Client: The target is a type III secretion system chaperone from Comamonadaceae.

Target sequence: MKSSAPADPASARLLQAYASQYGLTAPGAASSSAPVDMTVDGIYRIRLRALPQGGVAVSARLRTLPEPGPARDDMLLGVARLACGTMKDHASGCVVDERGRAIWLQQTASAASSQDIDDAVGGLVNALAFWSKAIATV

Starting nanobody: QVQLVESGGGLVQPGGSLRLSCAASGFSIRIFYMIWVRQAPGKGPEWIAYIRGGRESFRDDSTKGRFTISRDNAKNTLYLQMTSLKPEDTALYYCARYFFAPGELEYRGPGTQVTVSS

Structure prediction before any mutation:
Amino acid sequence: MKSSAPADPASARLLQAYASQYGLTAPGAASSSAPVDMTVDGIYRIRLRALPQGGVAVSARLRTLPEPGPARDDMLLGVARLACGTMKDHASGCVVDERGRAIWLQQTASAASSQDIDDAVGGLVNALAFWSKAIATV
Amino acid sequence: QVQLVESGGGLVQPGGSLRLSCAASGFSIRIFYMIWVRQAPGKGPEWIAYIRGGRESFRDDSTKGRFTISRDNAKNTLYLQMTSLKPEDTALYYCARYFFAPGELEYRGPGTQVTVSS
């Protein structure tokens, strides 16, 4: 995932404060819009990024896509069916990254407070725990 | 290592109050959905309340009016404040991490016994 536009300054400041509070990898010499990485339970790898329009996106890489062809088509269809069947349970959504050949889970926090970021990370981790198991059966 | 350890149970008279604690180690309680469950003798487990993204939810209105779920992120501890206790609340109470769909519990503690009797 990437953005070429500069992040909203207030959201970037909130994310940097959040990162500092929890000892996350936030290179201080880099731009205020640099992504922040965190690990939950040693296994859930979460990327946080302040958005140009405001808010903080939290994301995790779910799966590598097969090469174009029938296997990719079958996987994407299975993911779409599962996503439809579980929409009420998760605020995180699947995002297909064709260039990077990956499926991501993503959720956006409004970034009014550090609790909004915590809520989004928690929702993403819950969704990722579900999807990591479920996608293996697709 | 992930651990959950409950405390604060005991023998109490009807109408009494207890505050249960669930001390967590090996993970940050602020990130995960946390739930209180009880199991009465001869019955299956019954979820009571959970905390999700800083918001609480209760299984039914009768416990919502008498019980309060909360957490202290600095102490990494989950709480269940119980008031107006009834004999029907007699059970083993335990906490767990909760994954919403499919509704799985992980790393439940050994529990703390609550006995309400005259």

Consultant: All structures and binding changes here are computed predictions rather than measurements.

Client: Numbering each chain sequentially, the first round is Y33F, in the binder's CDR1. Y33 has no stable contact with the target.

Consultant: Predicted binding is reduced, and the variant has no reliable placement on the target. The hydroxyl may matter, though the contacts don't show why. The starting design remains our reference, the best so far.

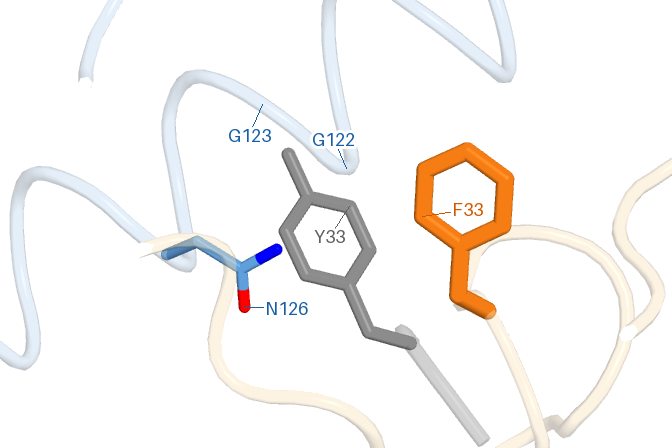
Y33F near target G122, G123 and N126, with the old side chain gray, the new one orange and target residues blue. Dashes in these pictures mark polar contacts in a single prediction; the text follows the consensus of the predictions, so the two can differ.

Client: What about F100L, in CDR3? F100 makes a backbone hydrogen bond to target N126.

Consultant: Predicted binding is essentially unchanged, so the reference stands. Leucine keeps that bond, which presumably needs no particular side chain.

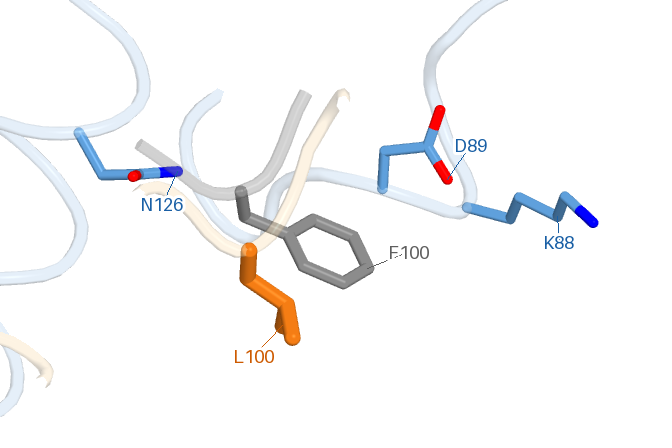
F100L beside target K88, D89 and N126.

Client: And R30Y? This CDR1 arginine lies against target Y22 and D118, hydrogen-bonding to the first and forming a salt bridge with the second.

Consultant: That is a large predicted loss, with no convincing bound arrangement. Tyrosine lacks the positive charge that probably anchors the loop at D118.

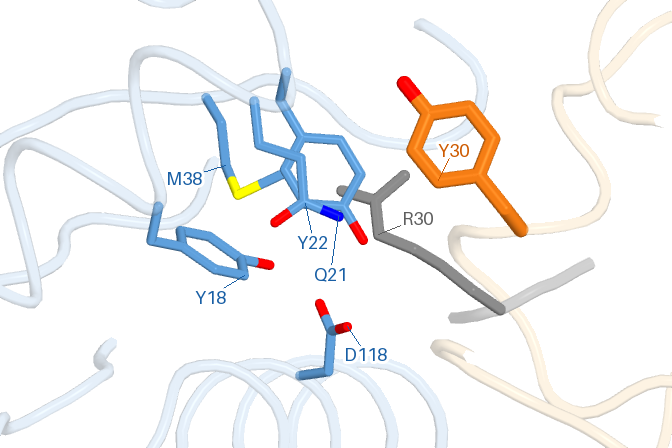
R30Y with target Y18, Y22 and D118.

Client: F32Y adds a hydroxyl to a CDR1 ring resting on target V40 and V125.

Consultant: It is expected to hurt. Tyrosine keeps both contacts and hydrogen-bonds to target D41, but that may not repay the cost of burying a polar group beside valines.

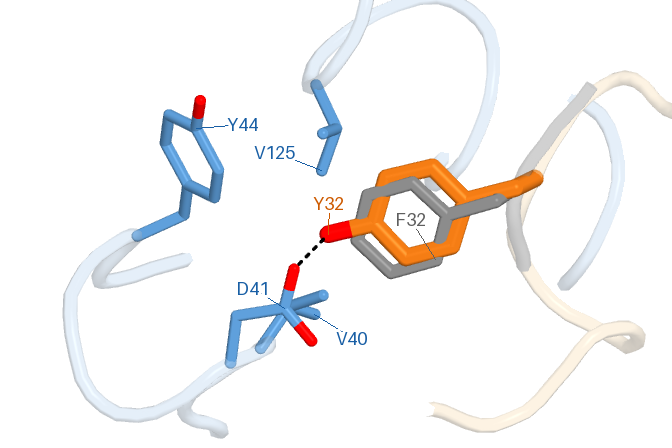
F32Y among target V40, D41, Y44 and V125.

Client: F32L+G53E changes the same ring, plus a CDR2 glycine that grazes target Q115 and D119.

Consultant: Predicted binding is much weaker, and the docking is uncertain. Leucine may underfill the valine patch, or glutamate may repel D119; this round can't separate them.

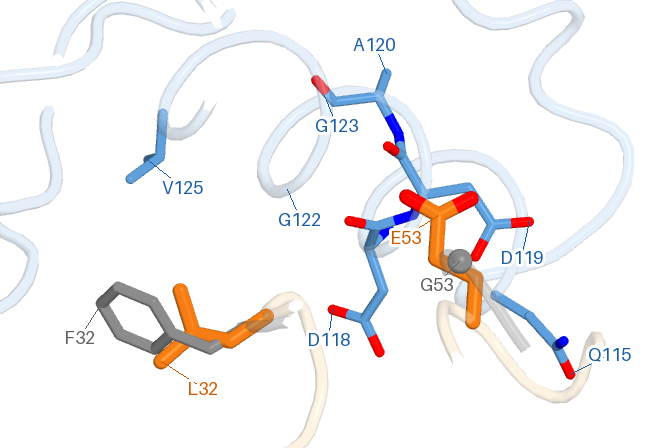
F32L+G53E overlaid on the earlier pose, near target Q115, D119 and V125.

Client: R52E reverses a charge in CDR2, where the arginine has no lasting target contact.

Consultant: Predicted binding is improved, and this becomes the reference. The contacts don't explain it: E52 has no steady partner either, and binder E106 now sits near the like-charged target D41.

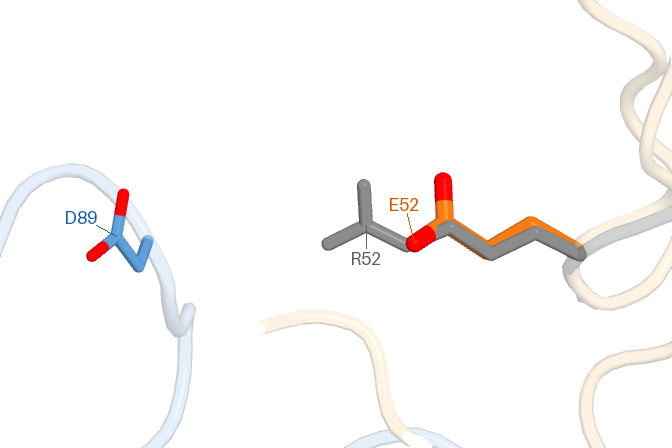
R52E shown with target D89.

Client: How about R30Y+Y33Q? R30 still holds target Y22 and D118, while Y33 now leans on target G122 and N126.

Consultant: The pair is predicted to diminish binding sharply, leaving no dependable pose. R30Y alone was already costly, so the part played by Y33Q is unclear.

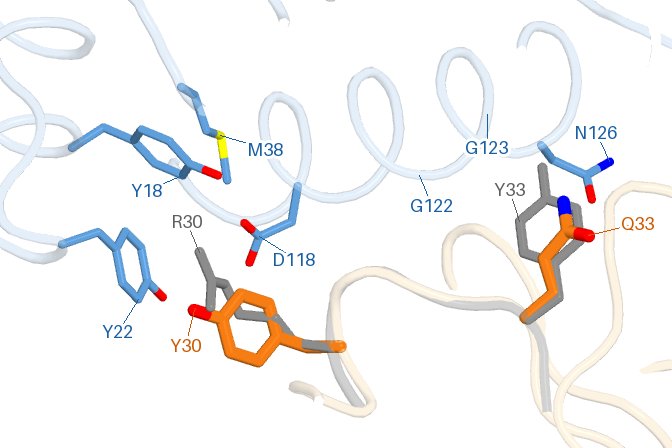
R30Y+Y33Q overlaid on the earlier pose, with target Y22, D118, G122 and N126.

Client: R30F+R97Y replaces that same arginine and one in CDR3 that forms a salt bridge with target D41.

Consultant: The predicted loss is large, and the binder can't be placed with confidence. Removing both partners of the target's aspartates is a plausible cause.

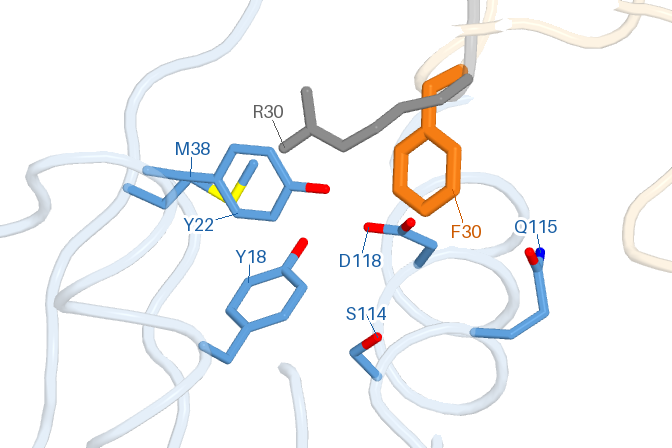
R30F overlaid on the earlier pose, near target Y22 and D118.

Client: What does G54N do? This CDR2 glycine only brushes target Q115 and D119.

Consultant: It is expected to hurt badly, and no clear binding mode emerges. The turn may need glycine's flexibility or lack room for a side chain.

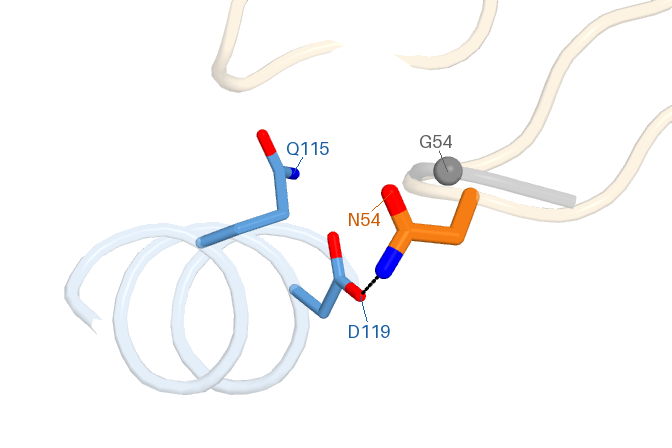
G54N beside target Q115 and D119.

Client: Next is F100R. In the reference, F100 touches target D89 and keeps its backbone bond to target N126.

Consultant: This is a predicted gain, and it joins R52E in the reference. Arginine preserves the N126 bond and adds a hydrogen bond to the backbone of D89. A long, positive donor probably suits this acidic spot better than phenylalanine or leucine.

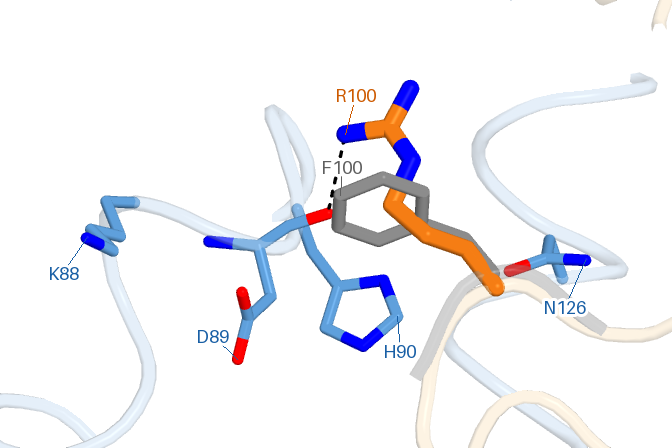
F100R with target K88, D89, H90 and N126.

Client: How does F32Y fare on this background, where F32 contacts target V40, D41 and V125?

Consultant: Predicted binding is greatly reduced, this time without a trustworthy pose. Both attempts suggest that the site prefers a ring with no hydroxyl.

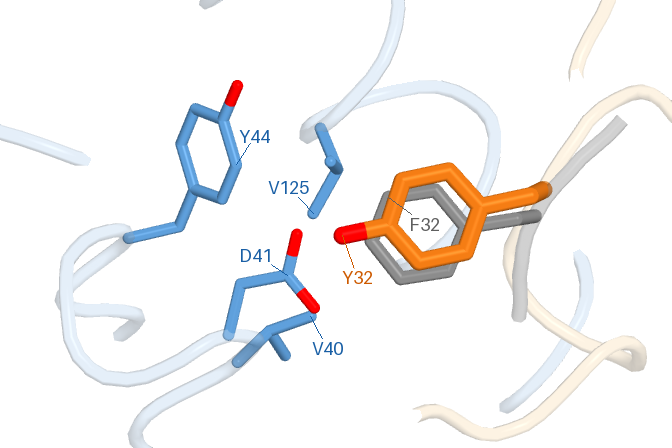
F32Y overlaid on the earlier pose, among target V40, D41, Y44 and V125.

Client: And Y33F+Y98R? Y33 rests against target N126, which Y98 in CDR3 only skims.

Consultant: Predicted binding is far weaker, and the complex is poorly defined. Y33F was unfavorable earlier and may contribute, but Y98R has no separate test.

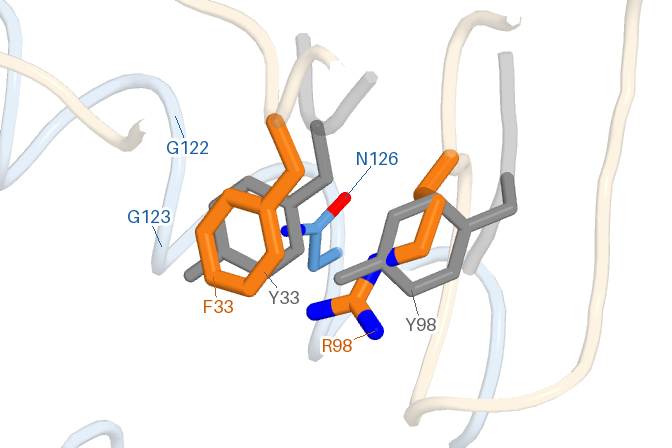
Y33F+Y98R near target G122, G123 and N126.

Client: F32S+R100Y changes the ring on target V40, D41 and V125, and the arginine bonded to target D89 and N126.

Consultant: Together they bring a large predicted loss. S32 makes no stable contact, while Y100 lies against target D89 and H90, keeping the N126 bond but losing the one to D89. Either change could be responsible, and new contacts from binder I31, Y33 and A101 don't compensate.

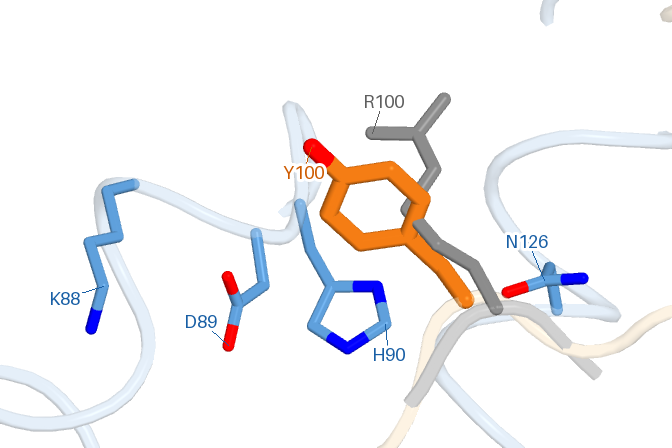
R100Y beside target D89, H90 and N126.

Client: I31F+A101L enlarges two side chains. I31 in CDR1 touches target D118 and V121, and A101 in CDR3 touches target D89.

Consultant: The pair is predicted to boost binding, and both mutations enter the reference. Each keeps its contacts, with F31 also reaching target M38 and V40, and L101 reaching target T86, H90 and F130. Elsewhere, binder F32 meets target Y44, binder Y33 meets target G123, and framework R71 forms a salt bridge with target D119. Fuller hydrophobic packing likely helps, though neither mutation can take the credit alone.

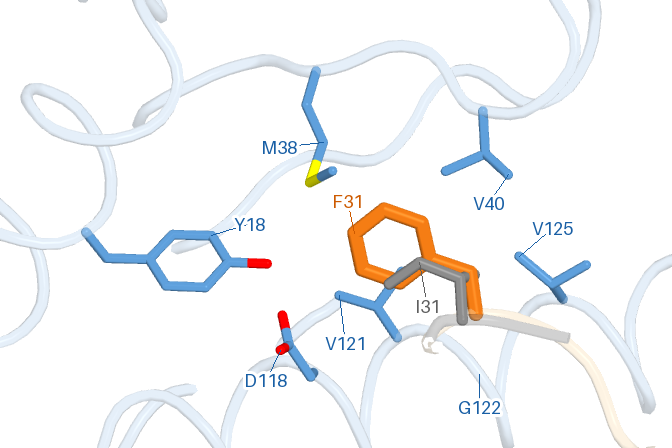
I31F among target M38, V40, D118 and V121.

Client: R30L puts an aliphatic side chain where arginine engages target Y22 and D118.

Consultant: Predicted binding is much reduced, with no reliable docking. Leucine, like the aromatic replacements, offers bulk without charge, which again points to the salt bridge.

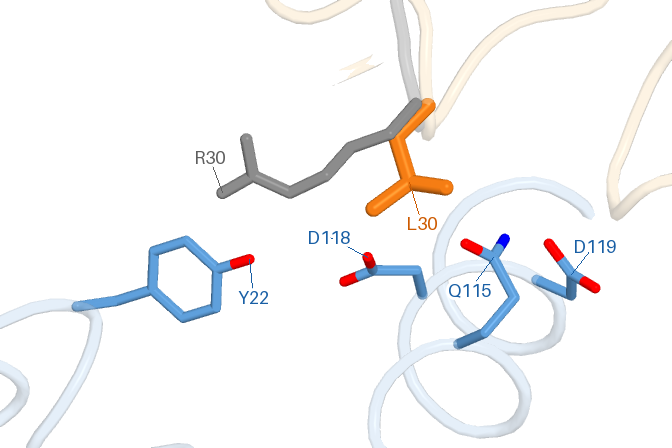
R30L overlaid on the earlier pose, with target Y22 and D118.

Client: What about L101W? The leucine nestles among target T86, D89, H90 and F130.

Consultant: It is predicted to diminish binding. Tryptophan retains only F130, so it is probably too bulky to sit where leucine does.

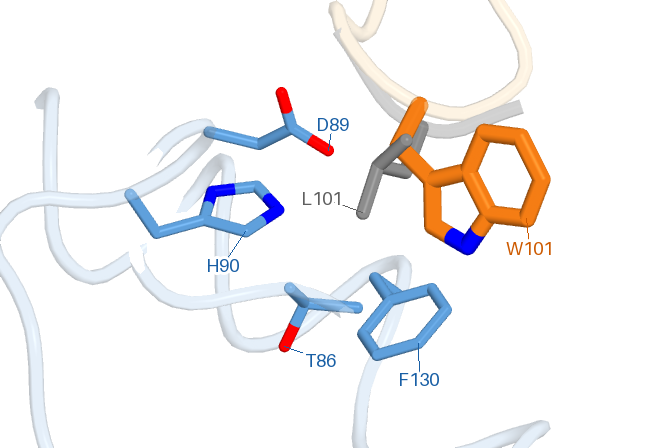
L101W with target T86, D89, H90 and F130.

Client: R97Y now comes alone, replacing the salt bridge partner of target D41.

Consultant: That gives a large predicted loss. Y97 finds no steady partner, and binder F32 loses target V40, D41 and Y44, although binder S28 now hydrogen-bonds to D41. The salt bridge may also help keep CDR1 seated.

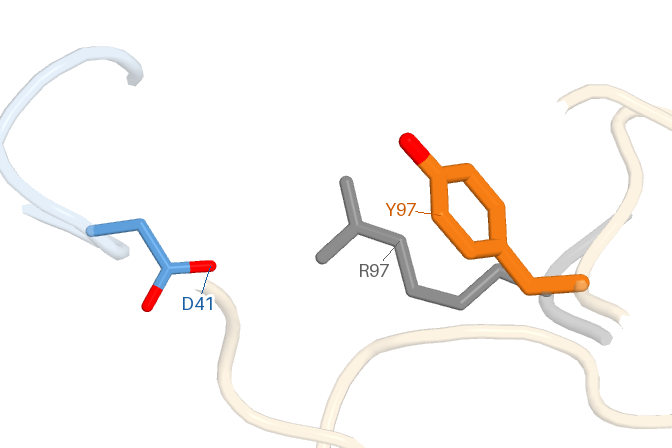
R97Y beside target D41.

Client: And G53K? The glycine makes only glancing contact with target D119.

Consultant: Predicted binding is weaker, so the reference holds. Lysine lies against D119, but binder R71 loses its salt bridge there, suggesting that the new side chain displaces a better partner.

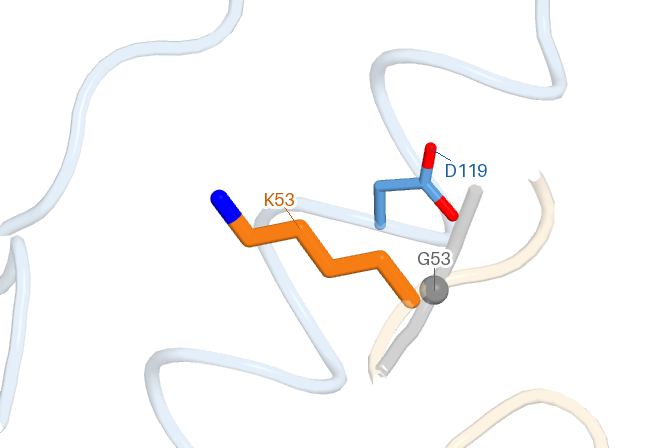
G53K beside target D119.

Client: Which design comes out best overall?

Consultant: The one carrying I31F+R52E+F100R+A101L. Its predicted binding is far stronger than the starting design's, and its interface is modelled with confidence.

Final sequence: QVQLVESGGGLVQPGGSLRLSCAASGFSIRFFYMIWVRQAPGKGPEWIAYIEGGRESFRDDSTKGRFTISRDNAKNTLYLQMTSLKPEDTALYYCARYFRLPGELEYRGPGTQVTVSS

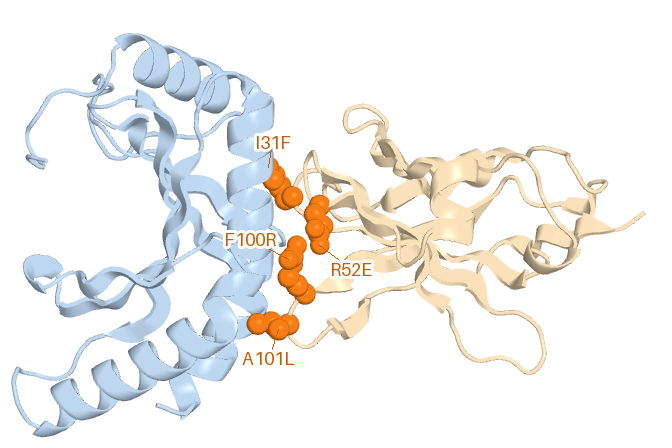
The whole final complex, with the target pale blue, the binder pale orange and side chains that differ from the start as orange spheres.

Client: So what does this target want from a binder?

Consultant: The predictions favor arginines facing the target's aspartates: binder R30 at D118, R97 at D41, R71 at D119, and R100 at the backbone of D89. They also favor well-fitted hydrophobic side chains, with phenylalanines at binder 31 and 32 covering target M38, V40, Y44, V121 and V125, and leucine at 101 against target H90 and F130. Binder Y33 and F99 rest on target N126, which also takes backbone hydrogen bonds from binder positions 98 and 100. Glutamate is preferred over arginine at binder 52, for reasons the contacts leave open.

They argue against removing the binder's charges at 30 or 97, shrinking F32 or giving it a hydroxyl, stripping the hydroxyl from Y33, enlarging L101 to tryptophan, and replacing the glycines at 53 and 54.